# Shaping an antibody Fv against a bacterial toxin

Let's begin with an antibody Fv, modelled against a loop-rich surface of a toxin from Gammaproteobacteria.

Target sequence: MRFNVSREALEDLRAIGRYTQKIWGAAQRRKYLNGLDERFRFLATNPLISPLRAEFSPPVRIHHHDSHLIVYLVEDTHITIIRVLHGSMDIEAHLDN

Starting design: VH: DVQLQESGPSLVKPSQTLSLTCSVTGDSFSSKVWSWIRKFPGNRLEYMGYVAPKGITFYNPSLKSRISITRDTSKNQYYLDLNSVTTEDTATYYCANELLDYWGQGTLVTVSA VL: DIVLTQSPATLSVTPGNSVSLSCRASQSIYKSLHWYQQKSHESPRLLIKYASKLVSGIPSRFRGRGRGTRFRLSINSVETEDFGMYFCQQSEEYPLTFGGGTKLEIK

Predicted complex (target, then binder):
């Protein structure tokens, strides 16, 4: 199974990249973003590893990775990465937009 | 409304395989995720795992290699097999849906010589 | 695994009084915390989902609140049918886990 990245998730990744580079430098930015990409591939092959969050429409799954939450939708032939949020964020505030 | 009902033996000898069946009515069985949970004496609840479409499973690492959850979509049933049981596996076993908002009645399985 | 710690273990109350039960998570589970009631010889009954959402058919005297790591279940004016075990359960990650329970008993 493959993964797609939504426009909003791409913006999330760009913000993570800018923050990580500012605080920790380019090498750490590359390492962290590569780690997220590897995790997206892992989720695509293990789409049900995280519980369903039926309170959202459409229902999503949320997977923890380091200091971030990967919000994804399981579709028939692929998954879609909807958002990549910091673990301290209010999930409902960022998903219901 | 979903209805779930466990069935199987109430007594199993140590080292044998505990095998239970859950019959499901009132839902789209083949497209959904179905769970097993157990409650030990002393009121401790343990999530055991699930079976999902395309035979995808999750097993609690605490039960690794001993547990198998399978399904038969033609019968709207799914199954728990727990290998090499000991008296510590004595518990009430429940089937439930993915969100754990619908549960079966539970079946007490005693593991005793 | 996410550990849920419930307190108190036992809570004695006279019918008509109000009580509050506590559940603490070992890490943030946001609002993915659910409350169940279990009476003797019955299966668990879902009361509250996602910390504060009352399940249809559950009396309004039950109220849940909390987020992150600290959660409470309140029962206003306890009725005789409310005695039994209460469990919290998290759905933030697998394996799903349950608290050790609070026994609500008649004083």
């Amino acid at each position: 199974m493959r993964f797609n990245v939504s426009r909003e998730a791409l913006e999330d990744l760009r913000a993570i990249g800018r923050y990580t580079q500012k605080i920790w430098g380019a090498a750490q930015r590359r390492k962290y973003l590569n780690g997220l990409d590897e995790r997206f591939r892992f989720l695509a092959t293990n789409p049900l590893i995280s519980p369903l969050r039926a309170e959202f429409s459409p229902p999503v799954r949320i997977h923890h990775h380091d200091s971030h939450l990967i919000v994804y939708l399981v579709e028939d032939t692929h998954i879609t990465i909807i958002r990549v949020l910091h673990g301290s964020m209010d999930i409902e505030a960022h998903l219901d937009n | 409304d979903v209805q779930l009902q466990e069935s199987g033996p109430s007594l199993v000898k140590p080292s044998q395989t505990l095998s239970l069946t859950c019959s499901v009515t009132g839902d789209s069985f083949s497209s959904k995720v179905w769970s097993w949970i157990r409650k030990f004496p002393g009121n401790r609840l343990e999530y055991m795992g699930y079976v999902a479409p395309k035979g995808i499973t999750f097993y609690n690492p605490s039960l690794k290699s001993r547990i198998s959850i399978t399904r038969d979509t033609s019968k709207n049933q799914y199954y728990l097999d727990l290998n090499s049981v000991t008296t510590e596996d004595t518990a009430t076993y429940y089937c439930a849906n993915e969100l754990l908002d619908y549960w079966g009645q539970g079946t007490l399985v005693t593991v005793s010589a | 695994d996410i550990v849920l710690t419930q307190s108190p273990a036992t809570l004695s109350v006279t019918p008509g009084n109000s009580v509050s039960l506590s559940c603490r998570a070992s890490q943030s589970i946001y609002k993915s915390l659910h409350w169940y009631q279990q009476k003797s010889h019955e299966s668990p009954r879902l009361l509250i989902k996602y910390a504060s959402k009352l399940v249809s058919g559950i009396p309004s005297r039950f109220r849940g609140r909390g987020r992150g790591t600290r959660f409470r279940l309140s029962i206003n004016s306890v009725e005789t049918e409310d005695f039994g075990m209460y469990f919290c359960q998290q759905s933030e990650e697998y394996p799903l886990t349950f608290g050790g329970g609070t026994k609500l008993e008649i004083k």

Binder residues carry a VH or VL label, and all others belong to the target. Numbering runs sequentially along each chain, following no antibody scheme. Every structure and binding verdict here comes from computation rather than experiment.

On the heavy side, VH Y50 and VH I56 lean on target L48, VH L99 covers L52 and A54, and VH E98 forms a salt bridge with R61. On the light side, VL Y94 lies along I49, S50 and P51, VL Y50 hydrogen-bonds to E55, and VL E92 engages R53 and H64. Each candidate is built from the best design so far, which I call the parent.

## VL S32R

The way I see it, VL S32R is a predicted loss for binding. The serine only grazes target R53, and with arginine the complex cannot be placed confidently. I suspect repulsion between the two arginines. We keep the parent.

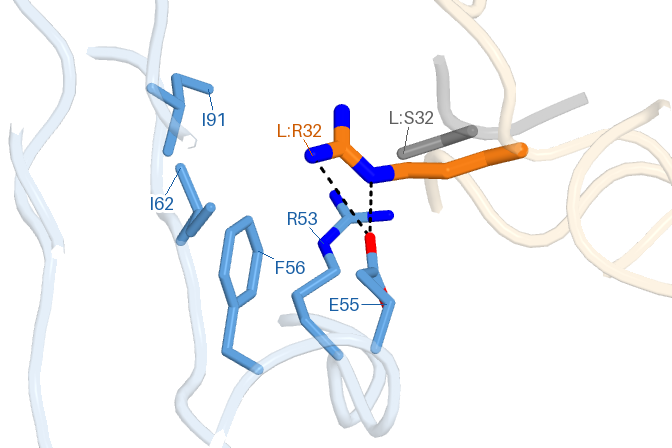
VL S32R near target R53, E55 and F56, with the old side chain gray, the new one orange and target residues blue. In every panel, a dashed line is a polar contact in that particular model; the text goes by what most predictions agree on, which may be fewer bonds.

## VH E98Q

The mutation is VH E98Q, and the modelled hold on the target is far looser. The glutamate rests against L52 and pairs with R61, whereas glutamine yields no reliable pose. Their shapes are similar, so the charge probably matters. Glutamate stays.

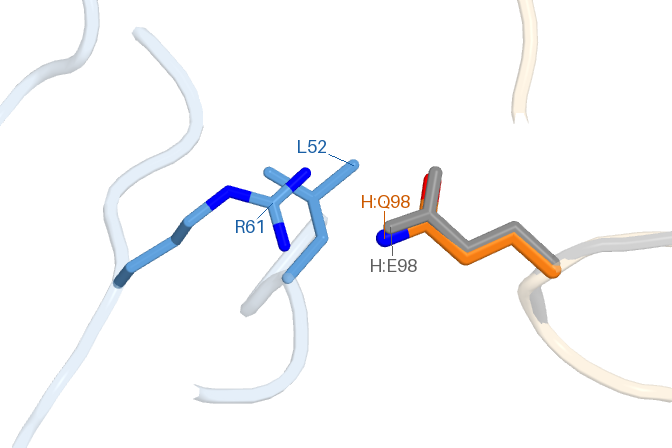
VH E98Q, laid onto the parent's pose, with target L52 and R61.

## VH I56N, VL S91N and VL E92Y

Here VH I56N, VL S91N and VL E92Y together lower predicted binding. The original residues respectively touch L48, brush P51, and bond with R53 and H64. Losing the R53 salt bridge could hurt, but with an uncertain pose and three mutations, I cannot assign blame. None is kept.

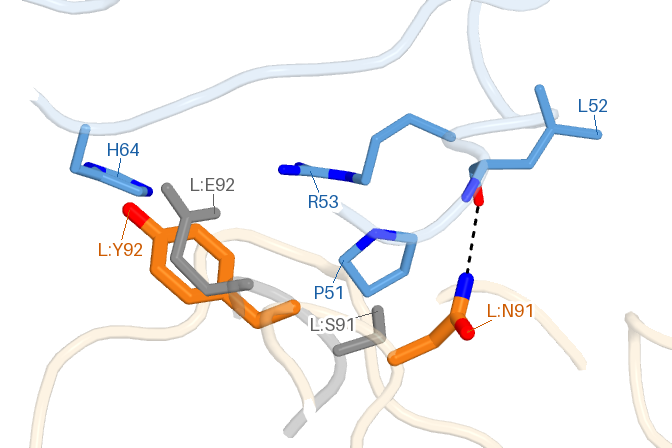
VL E92Y and VL S91N beside target P51, L52, R53 and H64.

## VH Y50F, VH A52G and VL K31Y

VH Y50F, VH A52G and VL K31Y are expected to make a more potent binder than the parent. VH F50 stays against L48 but gives up a hydrogen bond to its backbone, while VH G52, like the alanine, hardly reaches L48. VL K31 merely skimmed target E92, whereas the tyrosine settles against E55. Nearby, VL Y30 loses contact with L69.

The new E55 contact may help, but the credit belongs to the trio, which gives us our new parent.

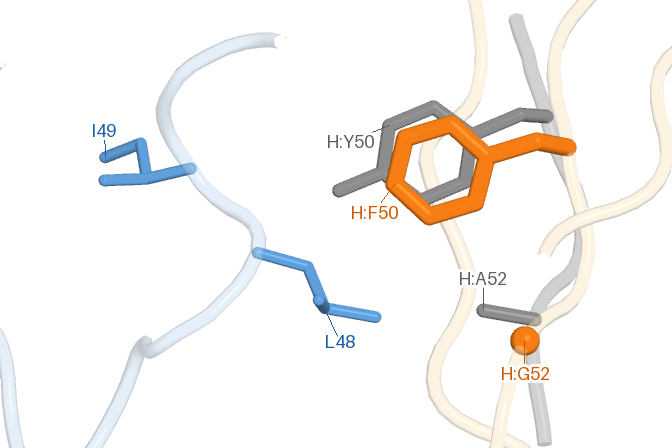
VH Y50F and VH A52G beside target L48 and I49.

## VL Y30T

With VL Y30T in place, computed binding is stronger than the parent's. The tyrosine lay against H64, while threonine makes no lasting target contact. However, VL Y50 gains a hydrogen bond to E55, so perhaps trimming the ring lets neighbouring loops seat better. We carry this forward.

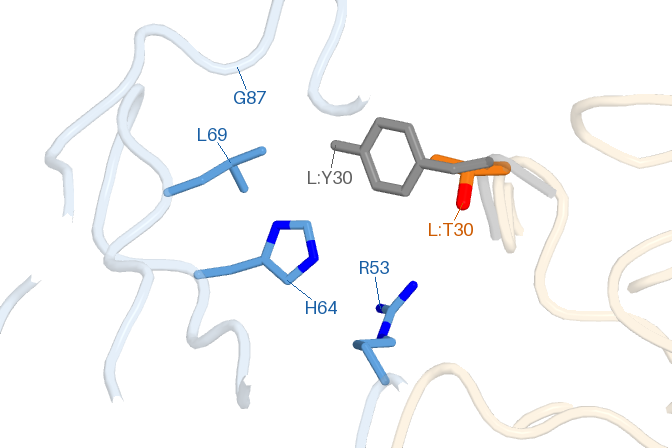
VL Y30T with target R53, H64, L69 and G87.

## VL L96A

As I read it, VL L96A is a loss for modelled binding. Leucine only brushes P51, and alanine has no steady contact. So faint a touch hardly explains the result, though leucine might also support its own loop. It stays.

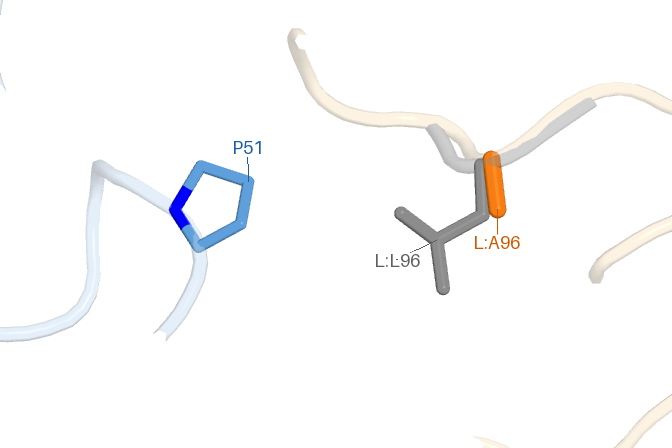
VL L96A beside target P51.

## VH I56L

Now take VH I56L: the predicted hold is neither tighter nor looser. Both isomers nestle against P47 and L48, suggesting that branching matters little here. The parent stands.

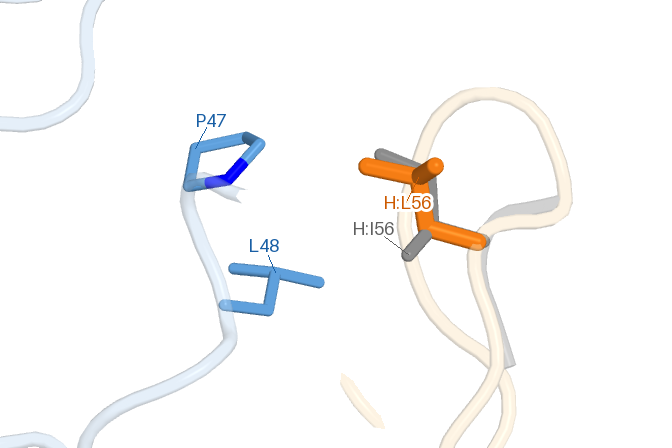
VH I56L beside target P47 and L48.

## VH F50K

Here VH F50K sharply lowers computed binding. Lysine retains the L48 contact and adds a hydrogen bond to its backbone, and VH F58 even picks up L48 and I49. But the positive charge lands near target R61, and that repulsion plausibly outweighs the additions. We keep phenylalanine.

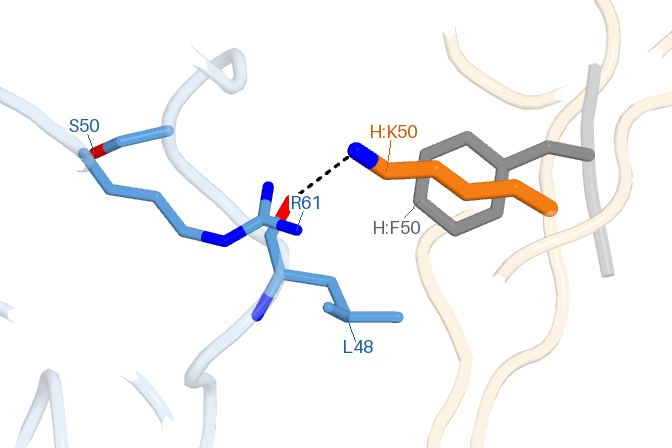
VH F50K with target L48, S50 and R61.

## VL S32L

VL S32L is predicted to make the Fv a more potent binder. Where serine scarcely reached R53, leucine packs against it, and elsewhere VH K54 gains contact with M1. Unlike the arginine we saw earlier, leucine offers reach without positive charge, which probably suits R53. This candidate becomes the parent.

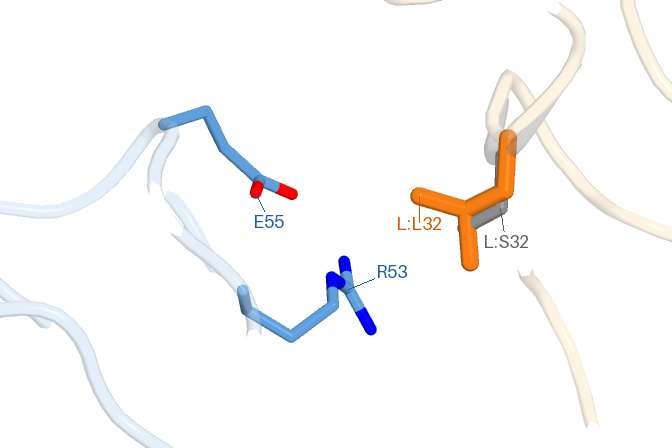
VL S32L beside target R53 and E55.

## VH P53S, VH I56P and VH L99M

With VH P53S, VH I56P and VH L99M in place, modelled binding is weaker. VH S53 loses a faint touch on L48, and VH P56 leaves P47 and L48, only skimming T45 and N46. VH M99 still covers L52 and A54. I suspect the lost packing around L48, though no mutation is isolated. We drop all three.

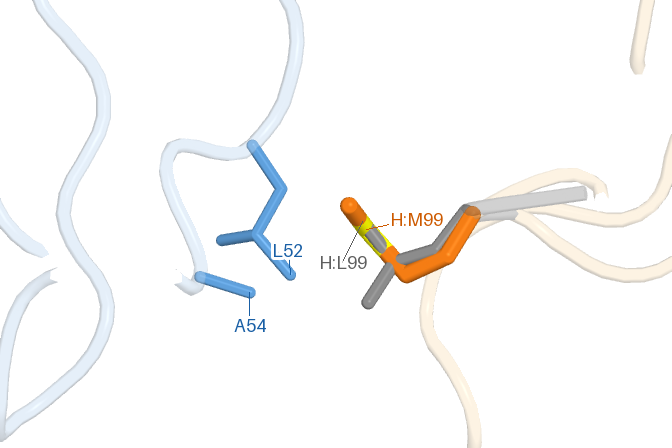
VH L99M beside target L52 and A54.

## VH F50L

To my eye, VH F50L is a non-event for predicted binding. Leucine sits against L48 as the ring did, while VH F58 gains I49 and VH K54 loses M1. A hydrophobic side chain seems sufficient, aromatic or otherwise. The parent is unchanged.

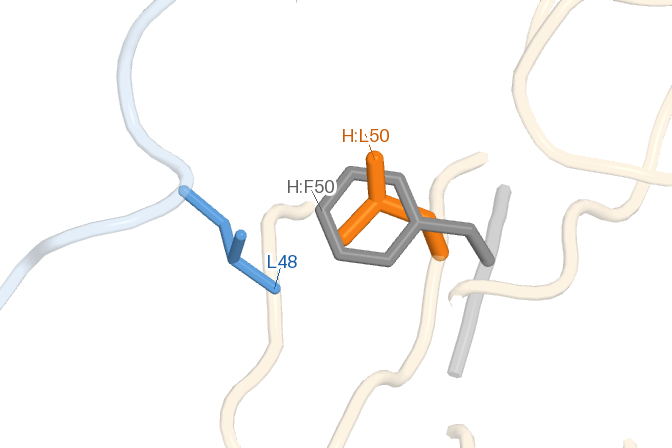
VH F50L beside target L48.

## VH I56L, VH L99S and VL S91G

The mutations are VH I56L, VH L99S and VL S91G, and the computed hold is far looser. VH L56 keeps P47 and L48, and VL G91 grazes P51 as serine did. VH S99, however, lets go of L52 and A54. That loss is my leading explanation, since VH I56L was neutral earlier, but glycine could also loosen its loop. None is retained.

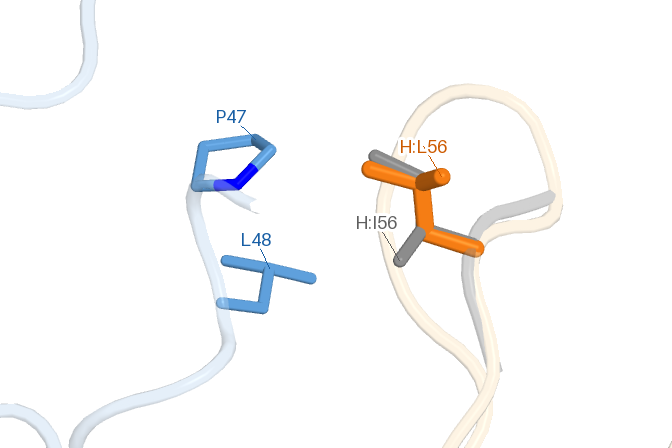
VH I56L with target P47 and L48.

## VH I56Q

Here VH I56Q keeps predicted binding steady. Glutamine holds on to L48 but loses P47, while VL Y31 gains contact with target E92. This position apparently tolerates a polar side chain, though we stay with isoleucine.

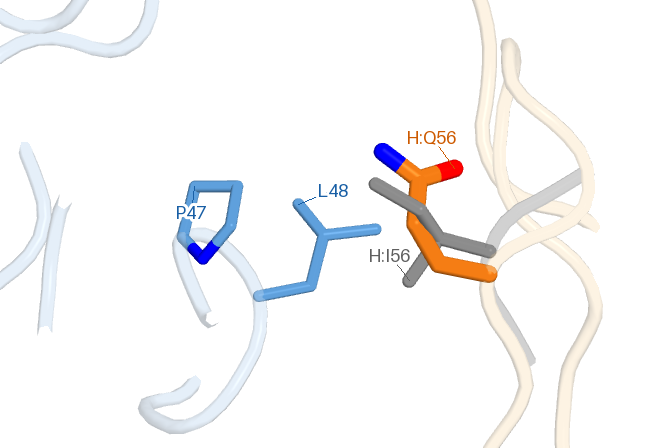
VH I56Q beside target P47 and L48.

## VL L32Q

VL L32Q is expected to leave the binder about as potent as its parent. Glutamine still lies against R53 and adds a hydrogen bond to E55, while VH K54 loses M1. I infer that uncharged packing on R53 is what counts. Leucine remains.

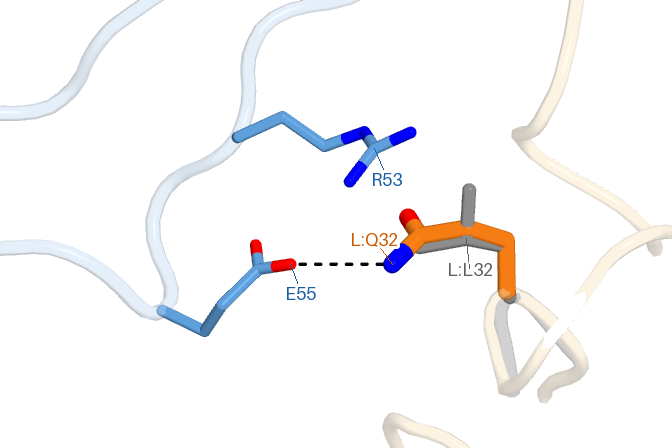
VL L32Q beside target R53 and E55.

## VL Y31L

With VL Y31L in place, computed binding is weaker. In this parent, the tyrosine hydrogen-bonds to R53 and E55 and rests against E55. Leucine, lacking both ring and hydroxyl, makes no stable contact, which likely explains the drop. We keep tyrosine.

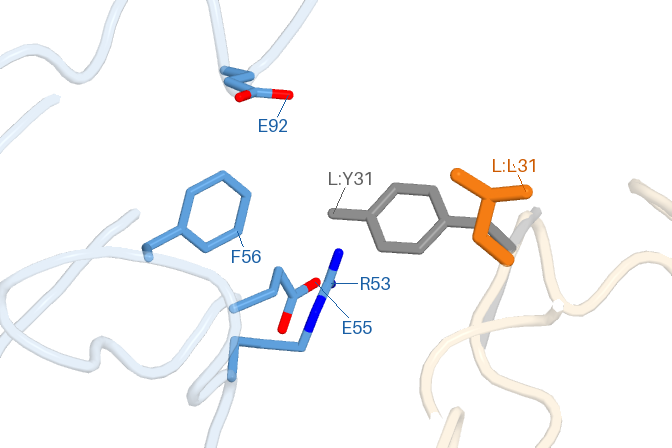
VL Y31L with target R53, E55, F56 and E92.

## VH I56V, VL Y50F and VL Y94P

The way I see it, combining VH I56V, VL Y50F and VL Y94P is a large predicted loss. In the parent, VH I56 touches P47 and L48, VL Y50 hydrogen-bonds to E55 and the backbone of A54 and E55, and VL Y94 spans I49 to P51.

The candidate has no trustworthy pose. Removing one tyrosine's hydroxyl and the other's aromatic ring could each be costly, but I cannot separate the effects. The parent stands.

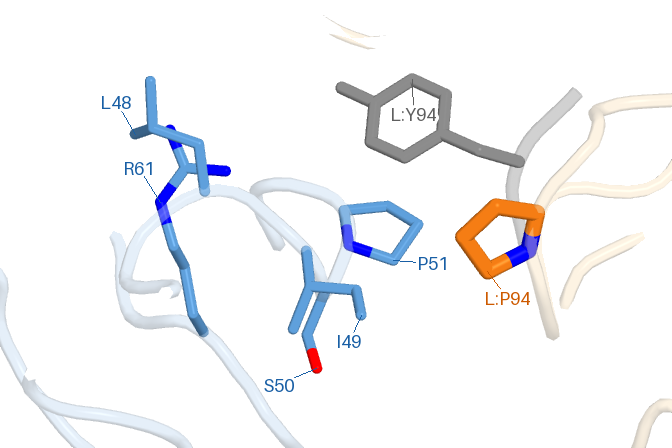
VL Y94P with target L48, I49, S50, P51 and R61.

## VL Y31I

For VL Y31I, the modelled hold is looser. Like leucine, isoleucine gives up the contacts with R53 and E55 and establishes no steady replacement. Hydrophobic bulk alone seems insufficient, so tyrosine stays.

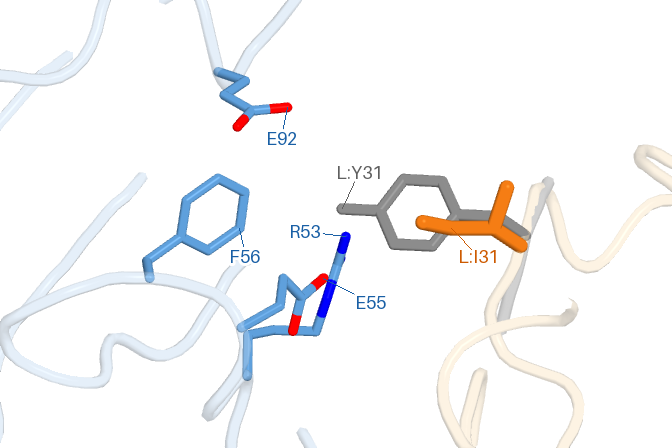
VL Y31I with target R53, E55, F56 and E92.

## What this target wants

The best design overall is: VH: DVQLQESGPSLVKPSQTLSLTCSVTGDSFSSKVWSWIRKFPGNRLEYMGFVGPKGITFYNPSLKSRISITRDTSKNQYYLDLNSVTTEDTATYYCANELLDYWGQGTLVTVSA VL: DIVLTQSPATLSVTPGNSVSLSCRASQSITYLLHWYQQKSHESPRLLIKYASKLVSGIPSRFRGRGRGTRFRLSINSVETEDFGMYFCQQSEEYPLTFGGGTKLEIK

It carries VH Y50F, VH A52G, VL Y30T, VL K31Y and VL S32L. Its interface is confidently modelled, and its predicted binding is far better than the starting design's.

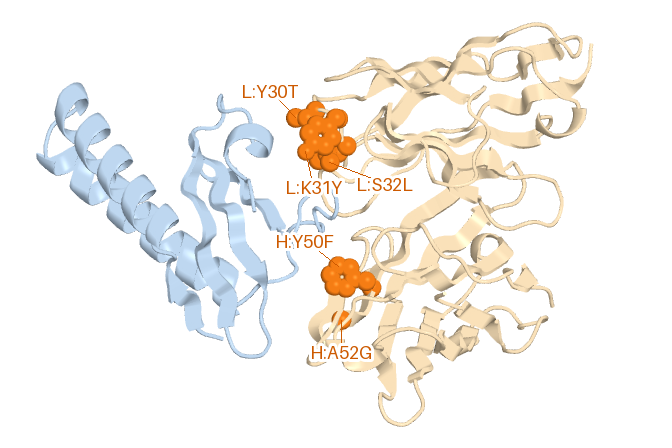
The whole final complex, with the target pale blue, the binder pale orange and side chains that differ from the start as orange spheres.

Along target L48 to A54, the predictions favor hydrophobic cover: phenylalanine or leucine at VH 50 against L48, probably a sizeable nonpolar residue at VH 99 over L52 and A54, and probably the VL Y94 ring along I49 to P51. VH 56 is more forgiving, accepting isoleucine, leucine or glutamine.

At the charged residues, they favor glutamate at VH 98 opposite R61, tyrosine at VL 31 bonding to R53 and E55, and leucine or glutamine at VL 32 against R53. VL Y50 and VL E92 also look worth preserving for their hydrogen bonds, although neither is tested alone. At the margins, threonine is preferred to tyrosine at VL 30, and leucine to alanine at VL 96.

What the predictions discourage is positive charge near R53 or R61, neutralising VH E98, and trading the hydrogen bonds of VL Y31 for plain hydrophobic bulk.